Researcher: The target is a DUF2267 domain-containing protein from the Parcubacteria group: MDKELIRKALGANIVEELGLGILPEEQKINMLAAVTELIGVRLMARVHEALPEGDREAFVKSVEGGSPETLFPWLKERGVDFDQLLLEEIAKAKEDLKKRAQAVK

The starting design is a 67-residue minibinder: MSLWERLAEILRELAEREVERMPEFLRRAVRRFRRKAARAAARFRSTGDVTDDDLDDFLADMLSDIV

Predicted starting complex, target first:
């Protein structure tokens, strides 16, 4: 996935959209790291679930080996649209955070 | 602890619960990603004078490098 497409999906200013602008810099960084971790964990779980059982080990080995140029076409051949799943997980994380941030306020 | 720090902990707990349900080989890949995120966050903290645009870029960078 291109970084520019991810920025577009996150929105023009994710810090402001999530209401984090009033936080000290360290707390902003901590919150964004936590959000990133959650998105990545959920995304990896979704890709793993979407793959046929016989392909799951190969997926993990490819991720550990760090060969993204071959991984994304390989996933697409198996009916897994990595970019679409990432966009969906970003949207879900933004909604989760917005709900929880409202409860904190 | 501030309410915002509690929220970050809740997000990490949600992530941890997902990891606990994963098979061991998937957990290894996830731990690698989490270490990359932690290193990137540490680098941002040490740089100082970080703008909101820089933080948006951080998130986009980390998500582009998941795989």
């Amino acid at each position: 996935m291109d970084k520019e497409l991810i920025r577009k999906a996150l929105g023009a200013n994710i810090v402001e959209e999530l209401g984090l602008g009033i936080l000290p810099e360290e707390q902003k960084i901590n919150m964004l790291a936590a959000v990133t971790e959650l998105i990545g964990v959920r995304l990896m779980a979704r890709v793993h679930e979407a793959l046929p059982e016989g392909d799951r080990e190969a997926f993990v080995k490819s991720v550990e080996g760090g060969s993204p140029e071959t991984l994304f076409p390989w996933l697409k051949e198996r009916g897994v649209d990595f970019d679409q799943l990432l966009l969906e997980e970003i949207a879900k994380a933004k909604e989760d955070l917005k709900k929880r941030a409202q409860a904190v306020k | 602890m501030s309410l915002w720090e509690r929220l970050a902990e809740i997000l990490r707990e949600l992530a941890e619960r997902e990891v606990e349900r994963m098979p061991e080989f998937l957990r290894r890949a996830v731990r690698r990603f989490r270490r990359k995120a932690a290193r990137a966050a540490a680098r941002f903290r040490s740089t100082g004078d970080v703008t909101d645009d820089d933080l948006d870029d951080f998130l986009a960078d980390m998500l582009s490098d998941i795989v």

How does it sit?

Modeller: Its first helix lies along target M31, L38 and L97, its second crosses target M44, and its third meets target K3, L10 and L32. All structures and binding effects here are computed, with no experimental measurements behind them.

Researcher: Is predicted binding lost with L55V?

Modeller: Yes, it declines sharply. In helix 3, leucine rests against target V15, K28 and L32. The shorter valine misses K28, and salt bridges to target E37 and R7 disappear elsewhere. Reach probably matters here.

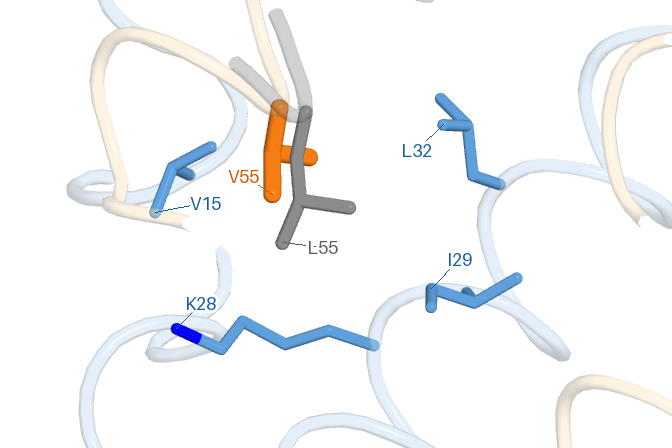
L55V beside target V15, K28 and L32, with the old side chain gray, the new one orange and target residues blue. The close-ups each come from a single predicted structure, whose polar contacts are dashed; the text follows the consensus of the predictions, so the two can differ.

Researcher: Do A29G, M62L and I66D undermine the baseline?

Modeller: Yes, severely: no reliable bound arrangement is predicted. Binder A29 only grazed the target, M62 met target T36, and I66 lay against target G40, L43 and M44. Charge on that hydrophobic patch is a plausible cause, though the mutations cannot be separated.

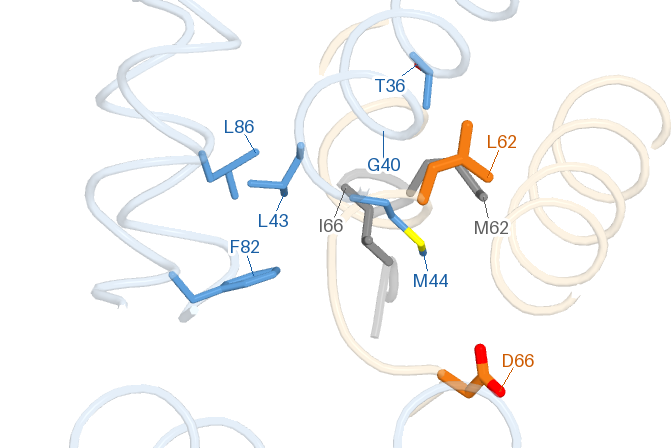
I66D and M62L, overlaid on the earlier pose, near target T36, L43 and M44.

Researcher: Does P23H retain, exceed or fall short of the baseline's predicted binding?

Modeller: It falls short. Proline, at the start of helix 2, sits against target H48, which histidine hardly reaches. Proline's rigid ring may also help shape the turn.

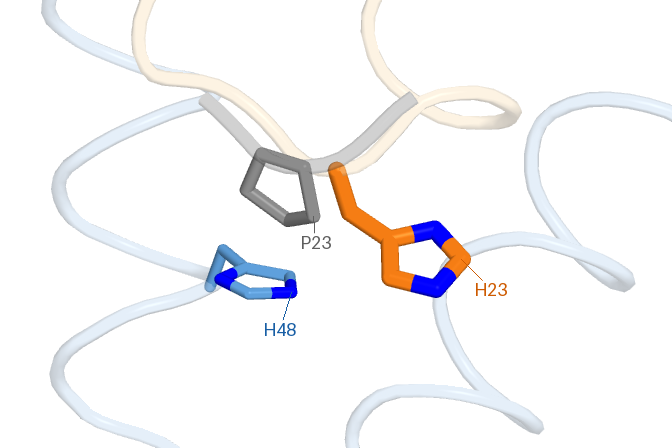
P23H beside target H48.

Researcher: Would the A29W mutant be preferred?

Modeller: Yes, it is predicted to bind better and becomes the baseline. Alanine in helix 2 only skimmed the surface, whereas tryptophan covers target G40, M44 and V63. Its broad ring apparently fills vacant hydrophobic space.

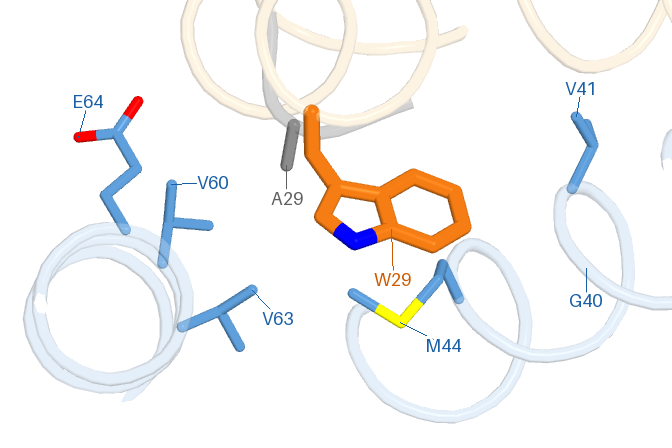
A29W near target G40, M44 and V63.

Researcher: True or false: M22R weakens predicted binding.

Modeller: False, it barely shifts. This loop methionine touches target V41 and A45. Arginine gives up V41 but hydrogen-bonds to target H48 and pairs with E49, perhaps an even trade. M22 stays.

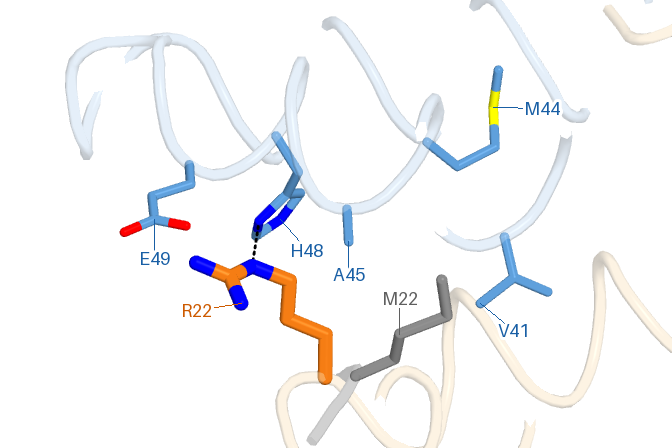
M22R near target V41, A45, H48 and E49.

Researcher: Is binding lost with V50Y?

Modeller: No, it's preserved in the prediction. Valine, in the loop before helix 3, meets target E25. Tyrosine adds target I29 without evident benefit, so V50 stays.

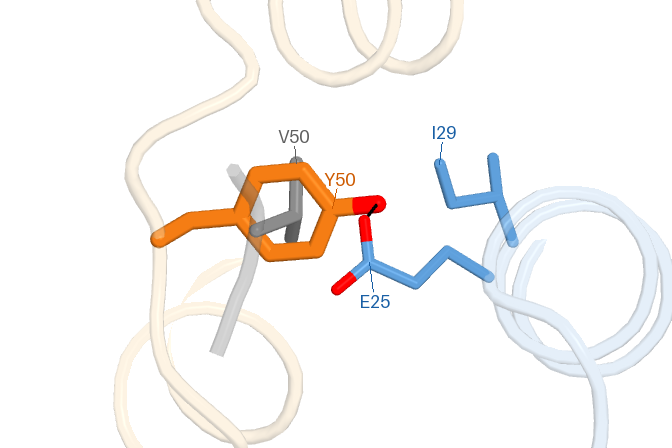
V50Y beside target E25 and I29.

Researcher: Do A37Q, A60I and S64A undermine the baseline?

Modeller: No, they build on its predicted binding, and all three carry forward. In helix 2, where alanine had no steady contact, glutamine hydrogen-bonds to target T36 and the backbone of A33. In helix 3, isoleucine adds target I6 to K3 and R7, while A64 still meets K3. Hydrogen bonding and fuller packing may both contribute.

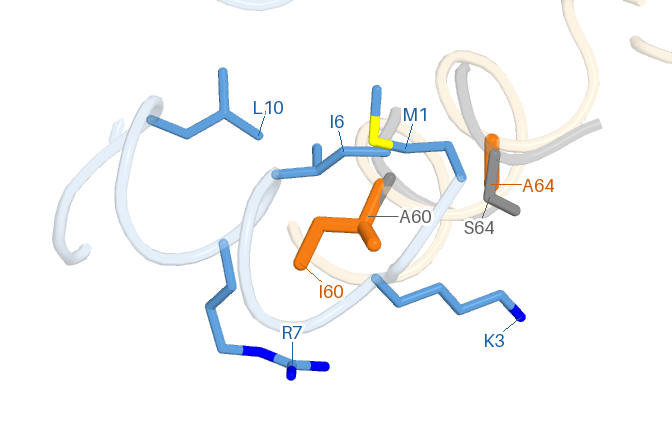
A60I and S64A near target K3, I6 and R7.

Researcher: Does D52P retain, exceed or fall short of the baseline's binding?

Modeller: It is predicted to retain it. At the start of helix 3, aspartate now only brushes target V15 and K28, and proline only brushes target N13. There seems little to lose, and D52 stays.

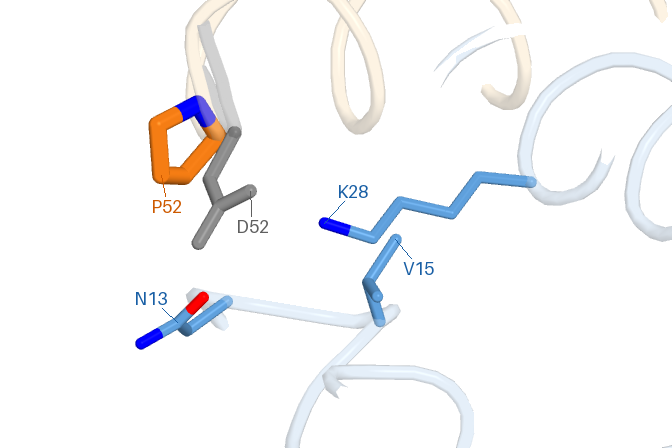
D52P near target N13, V15 and K28.

Researcher: Would R12K be preferred?

Modeller: No, the baseline is predicted to bind better. Lysine in helix 1 keeps the hydrogen bond to target N30 and contact with A34, but loses the salt bridge to E37. Arginine's longer, forked side chain probably serves both polar partners at once.

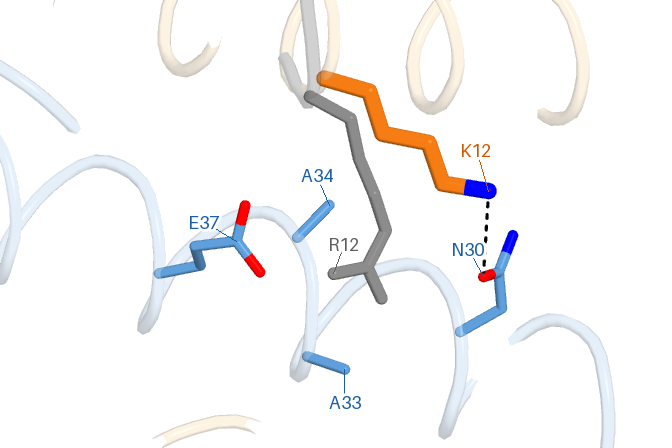
R12K near target N30, A34 and E37.

Researcher: True or false: L7F makes a weaker binder.

Modeller: True, the prediction is weaker. Leucine in helix 1 nestles among target M31, L97 and R100. Phenylalanine gains target A101 and V104 but leaves L97, suggesting the flat ring fits this spot less well.

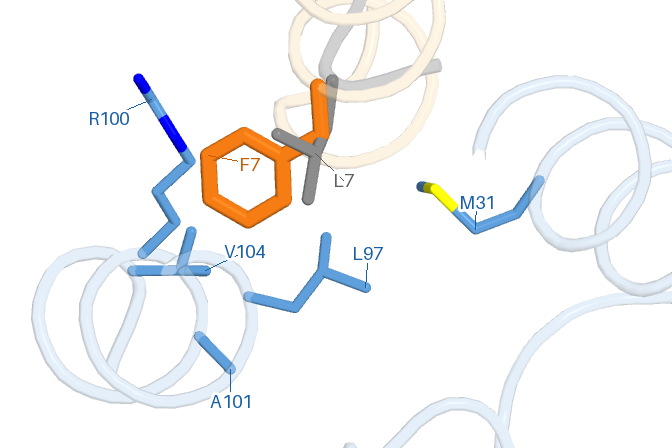
L7F among target M31, L97, R100, A101 and V104.

Researcher: Is predicted binding lost with A15G?

Modeller: Yes, it declines. Alanine's methyl group rests on target L38, which glycine scarcely contacts. Glycine's flexibility may also loosen helix 1.

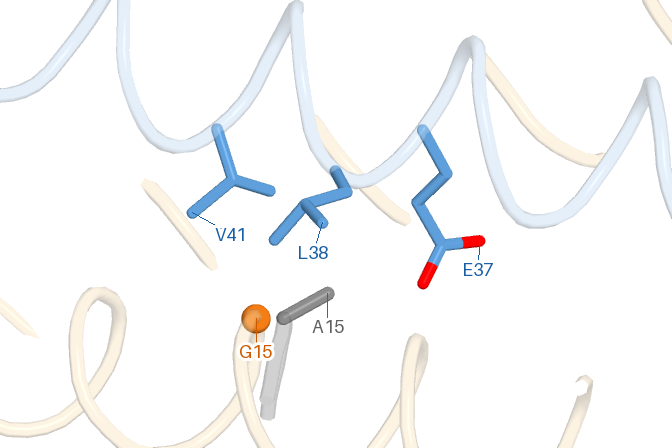
A15G beside target L38 and V41.

Researcher: Do L11A, F33W and I60V undermine the baseline?

Modeller: Yes, predicted binding falls steeply. In helix 1, shrinking L11 forfeits target V35 and L97, leaving A34. In helix 2, tryptophan keeps target T36 but loses E37. Binder V60 keeps isoleucine's partners. A hydrophobic gap at position 11 is plausible, but blame cannot be assigned.

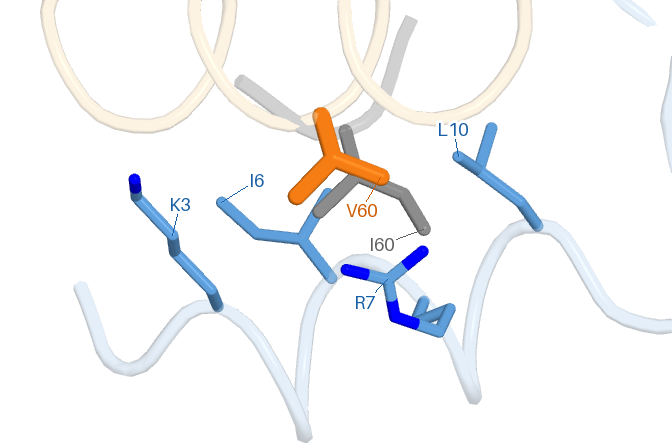
I60V near target K3, I6 and R7.

Researcher: Does the mutant with E5D, A15G and V19A retain, exceed or fall short of the baseline's binding?

Modeller: It falls short in the prediction. Along helix 1, aspartate moves closer to target Q27, but G15 and A19 largely let go of target L38 and V41. A15G was unfavorable alone, so the other two effects remain unclear.

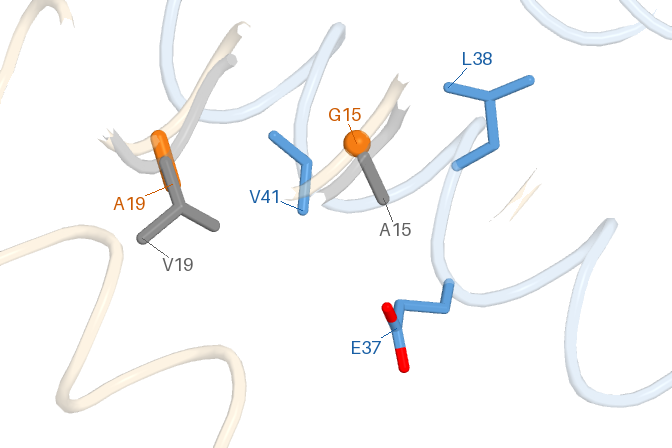
A15G and V19A beside target L38 and V41.

Researcher: Would W4L be preferred?

Modeller: Yes, it is expected to bind better and becomes the baseline. Early in helix 1, tryptophan touched target L20, L23 and A101. Leucine keeps the first two and swaps A101 for Q27, K28 and M31. The smaller side chain seems to settle more snugly.

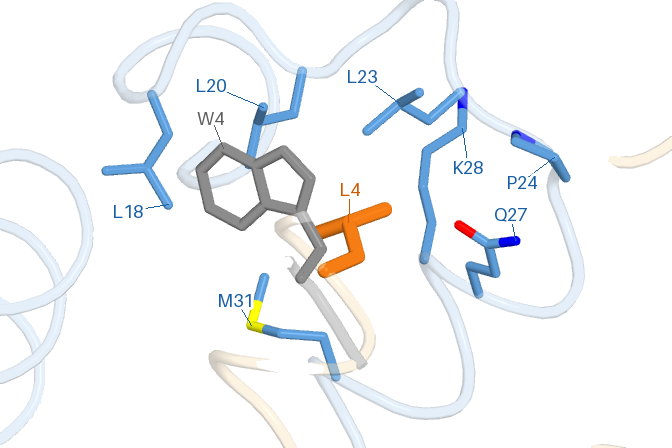
W4L among target L20, L23, Q27, K28 and M31.

Researcher: True or false: M22R, V50Y and M62N together weaken binding.

Modeller: True, it is predicted to become much weaker. Binder R22 trades target H48 for a salt bridge with E49, Y50 loses target I29, and N62 still meets target T36. The first two were neutral singly on an earlier baseline, which casts suspicion on the polar asparagine, but the contacts don't explain so large a drop.

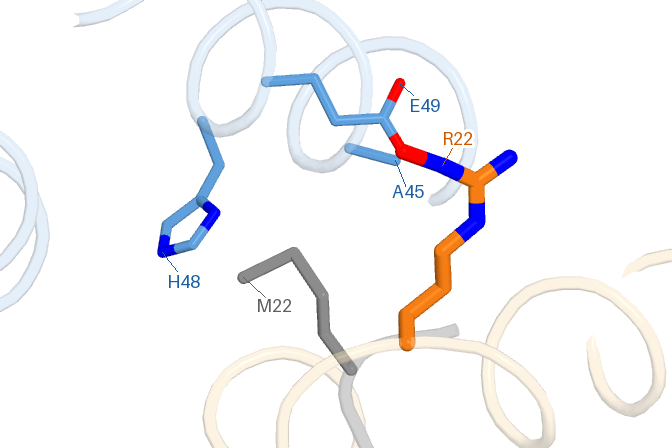
M22R near target A45, H48 and E49.

Researcher: Is predicted binding lost with L4E, D49S and D61H?

Modeller: Yes, it drops sharply. Glutamate loses target K28 and M31 and puts charge beside target L20 and L23. Histidine in helix 3 loses the salt bridge to target K3. Loop position 49 has little contact either way. Either loss could matter.

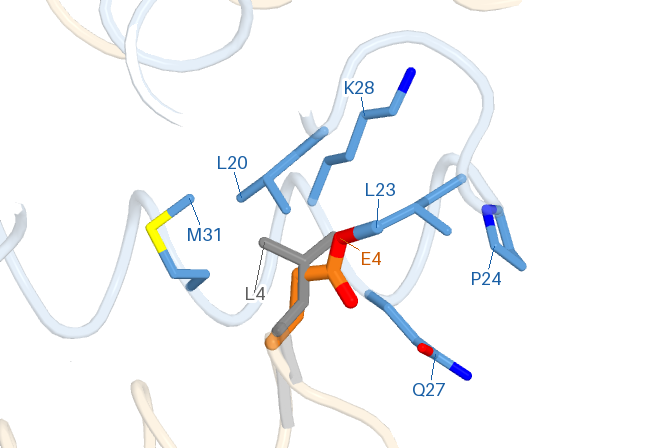
L4E among target L20, L23, K28 and M31.

Researcher: Do E5Q, F25M and V50K undermine the baseline?

Modeller: Yes, predicted binding declines. Glutamine slips away from target Q27. Phenylalanine in helix 2 covered target M44, F59, V60 and V63, while methionine reaches only V60 and K61. Lysine pairs with target E25 but loses I29. Reduced hydrophobic coverage may be responsible, though no mutation is isolated.

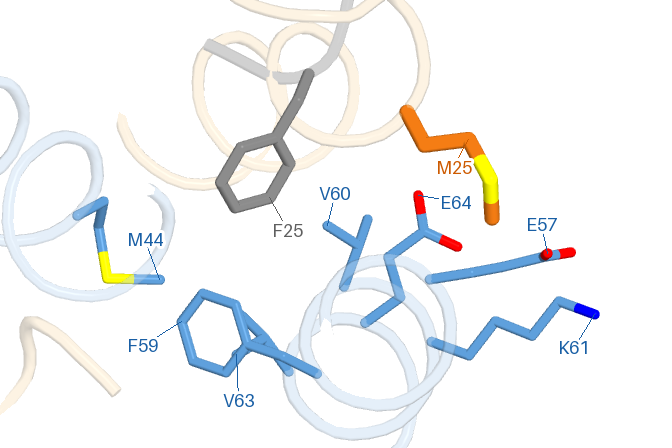
F25M near target M44, F59, V60 and V63.

Researcher: Which design comes out best?

Modeller: The one carrying W4L, A29W, A37Q, A60I and S64A, with a confidently modelled interface and far better predicted binding than the start: MSLLERLAEILRELAEREVERMPEFLRRWVRRFRRKQARAAARFRSTGDVTDDDLDDFLIDMLADIV

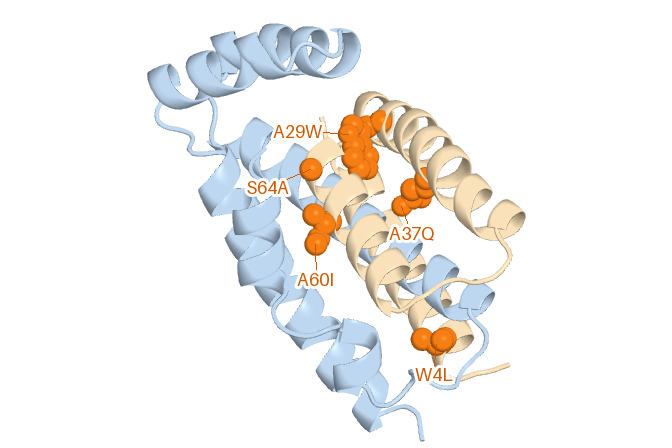
The final complex, target pale blue and binder pale orange, with changed side chains as orange spheres.

Researcher: What does this target want from a binder?

Modeller: The predictions favor hydrophobic side chains sized to each site: leucine at binder positions 4, 7 and 55, alanine at 15, proline at 23, and tryptophan at 29 against target G40 and M44. Arginine at 12 is favored for linking target N30 and E37.

Less certainly, because they changed in groups, the predictions support binder L11, F25, I60, M62 and I66 for packing, Q37 for hydrogen bonds, and D61 opposite target K3. Binder positions 22, 50 and 52 each tolerated a single substitution without gain. Avoid shortening side chains that already fit, a bulky ring at 7, glycine at 15, and probably charge against the target's hydrophobic patches.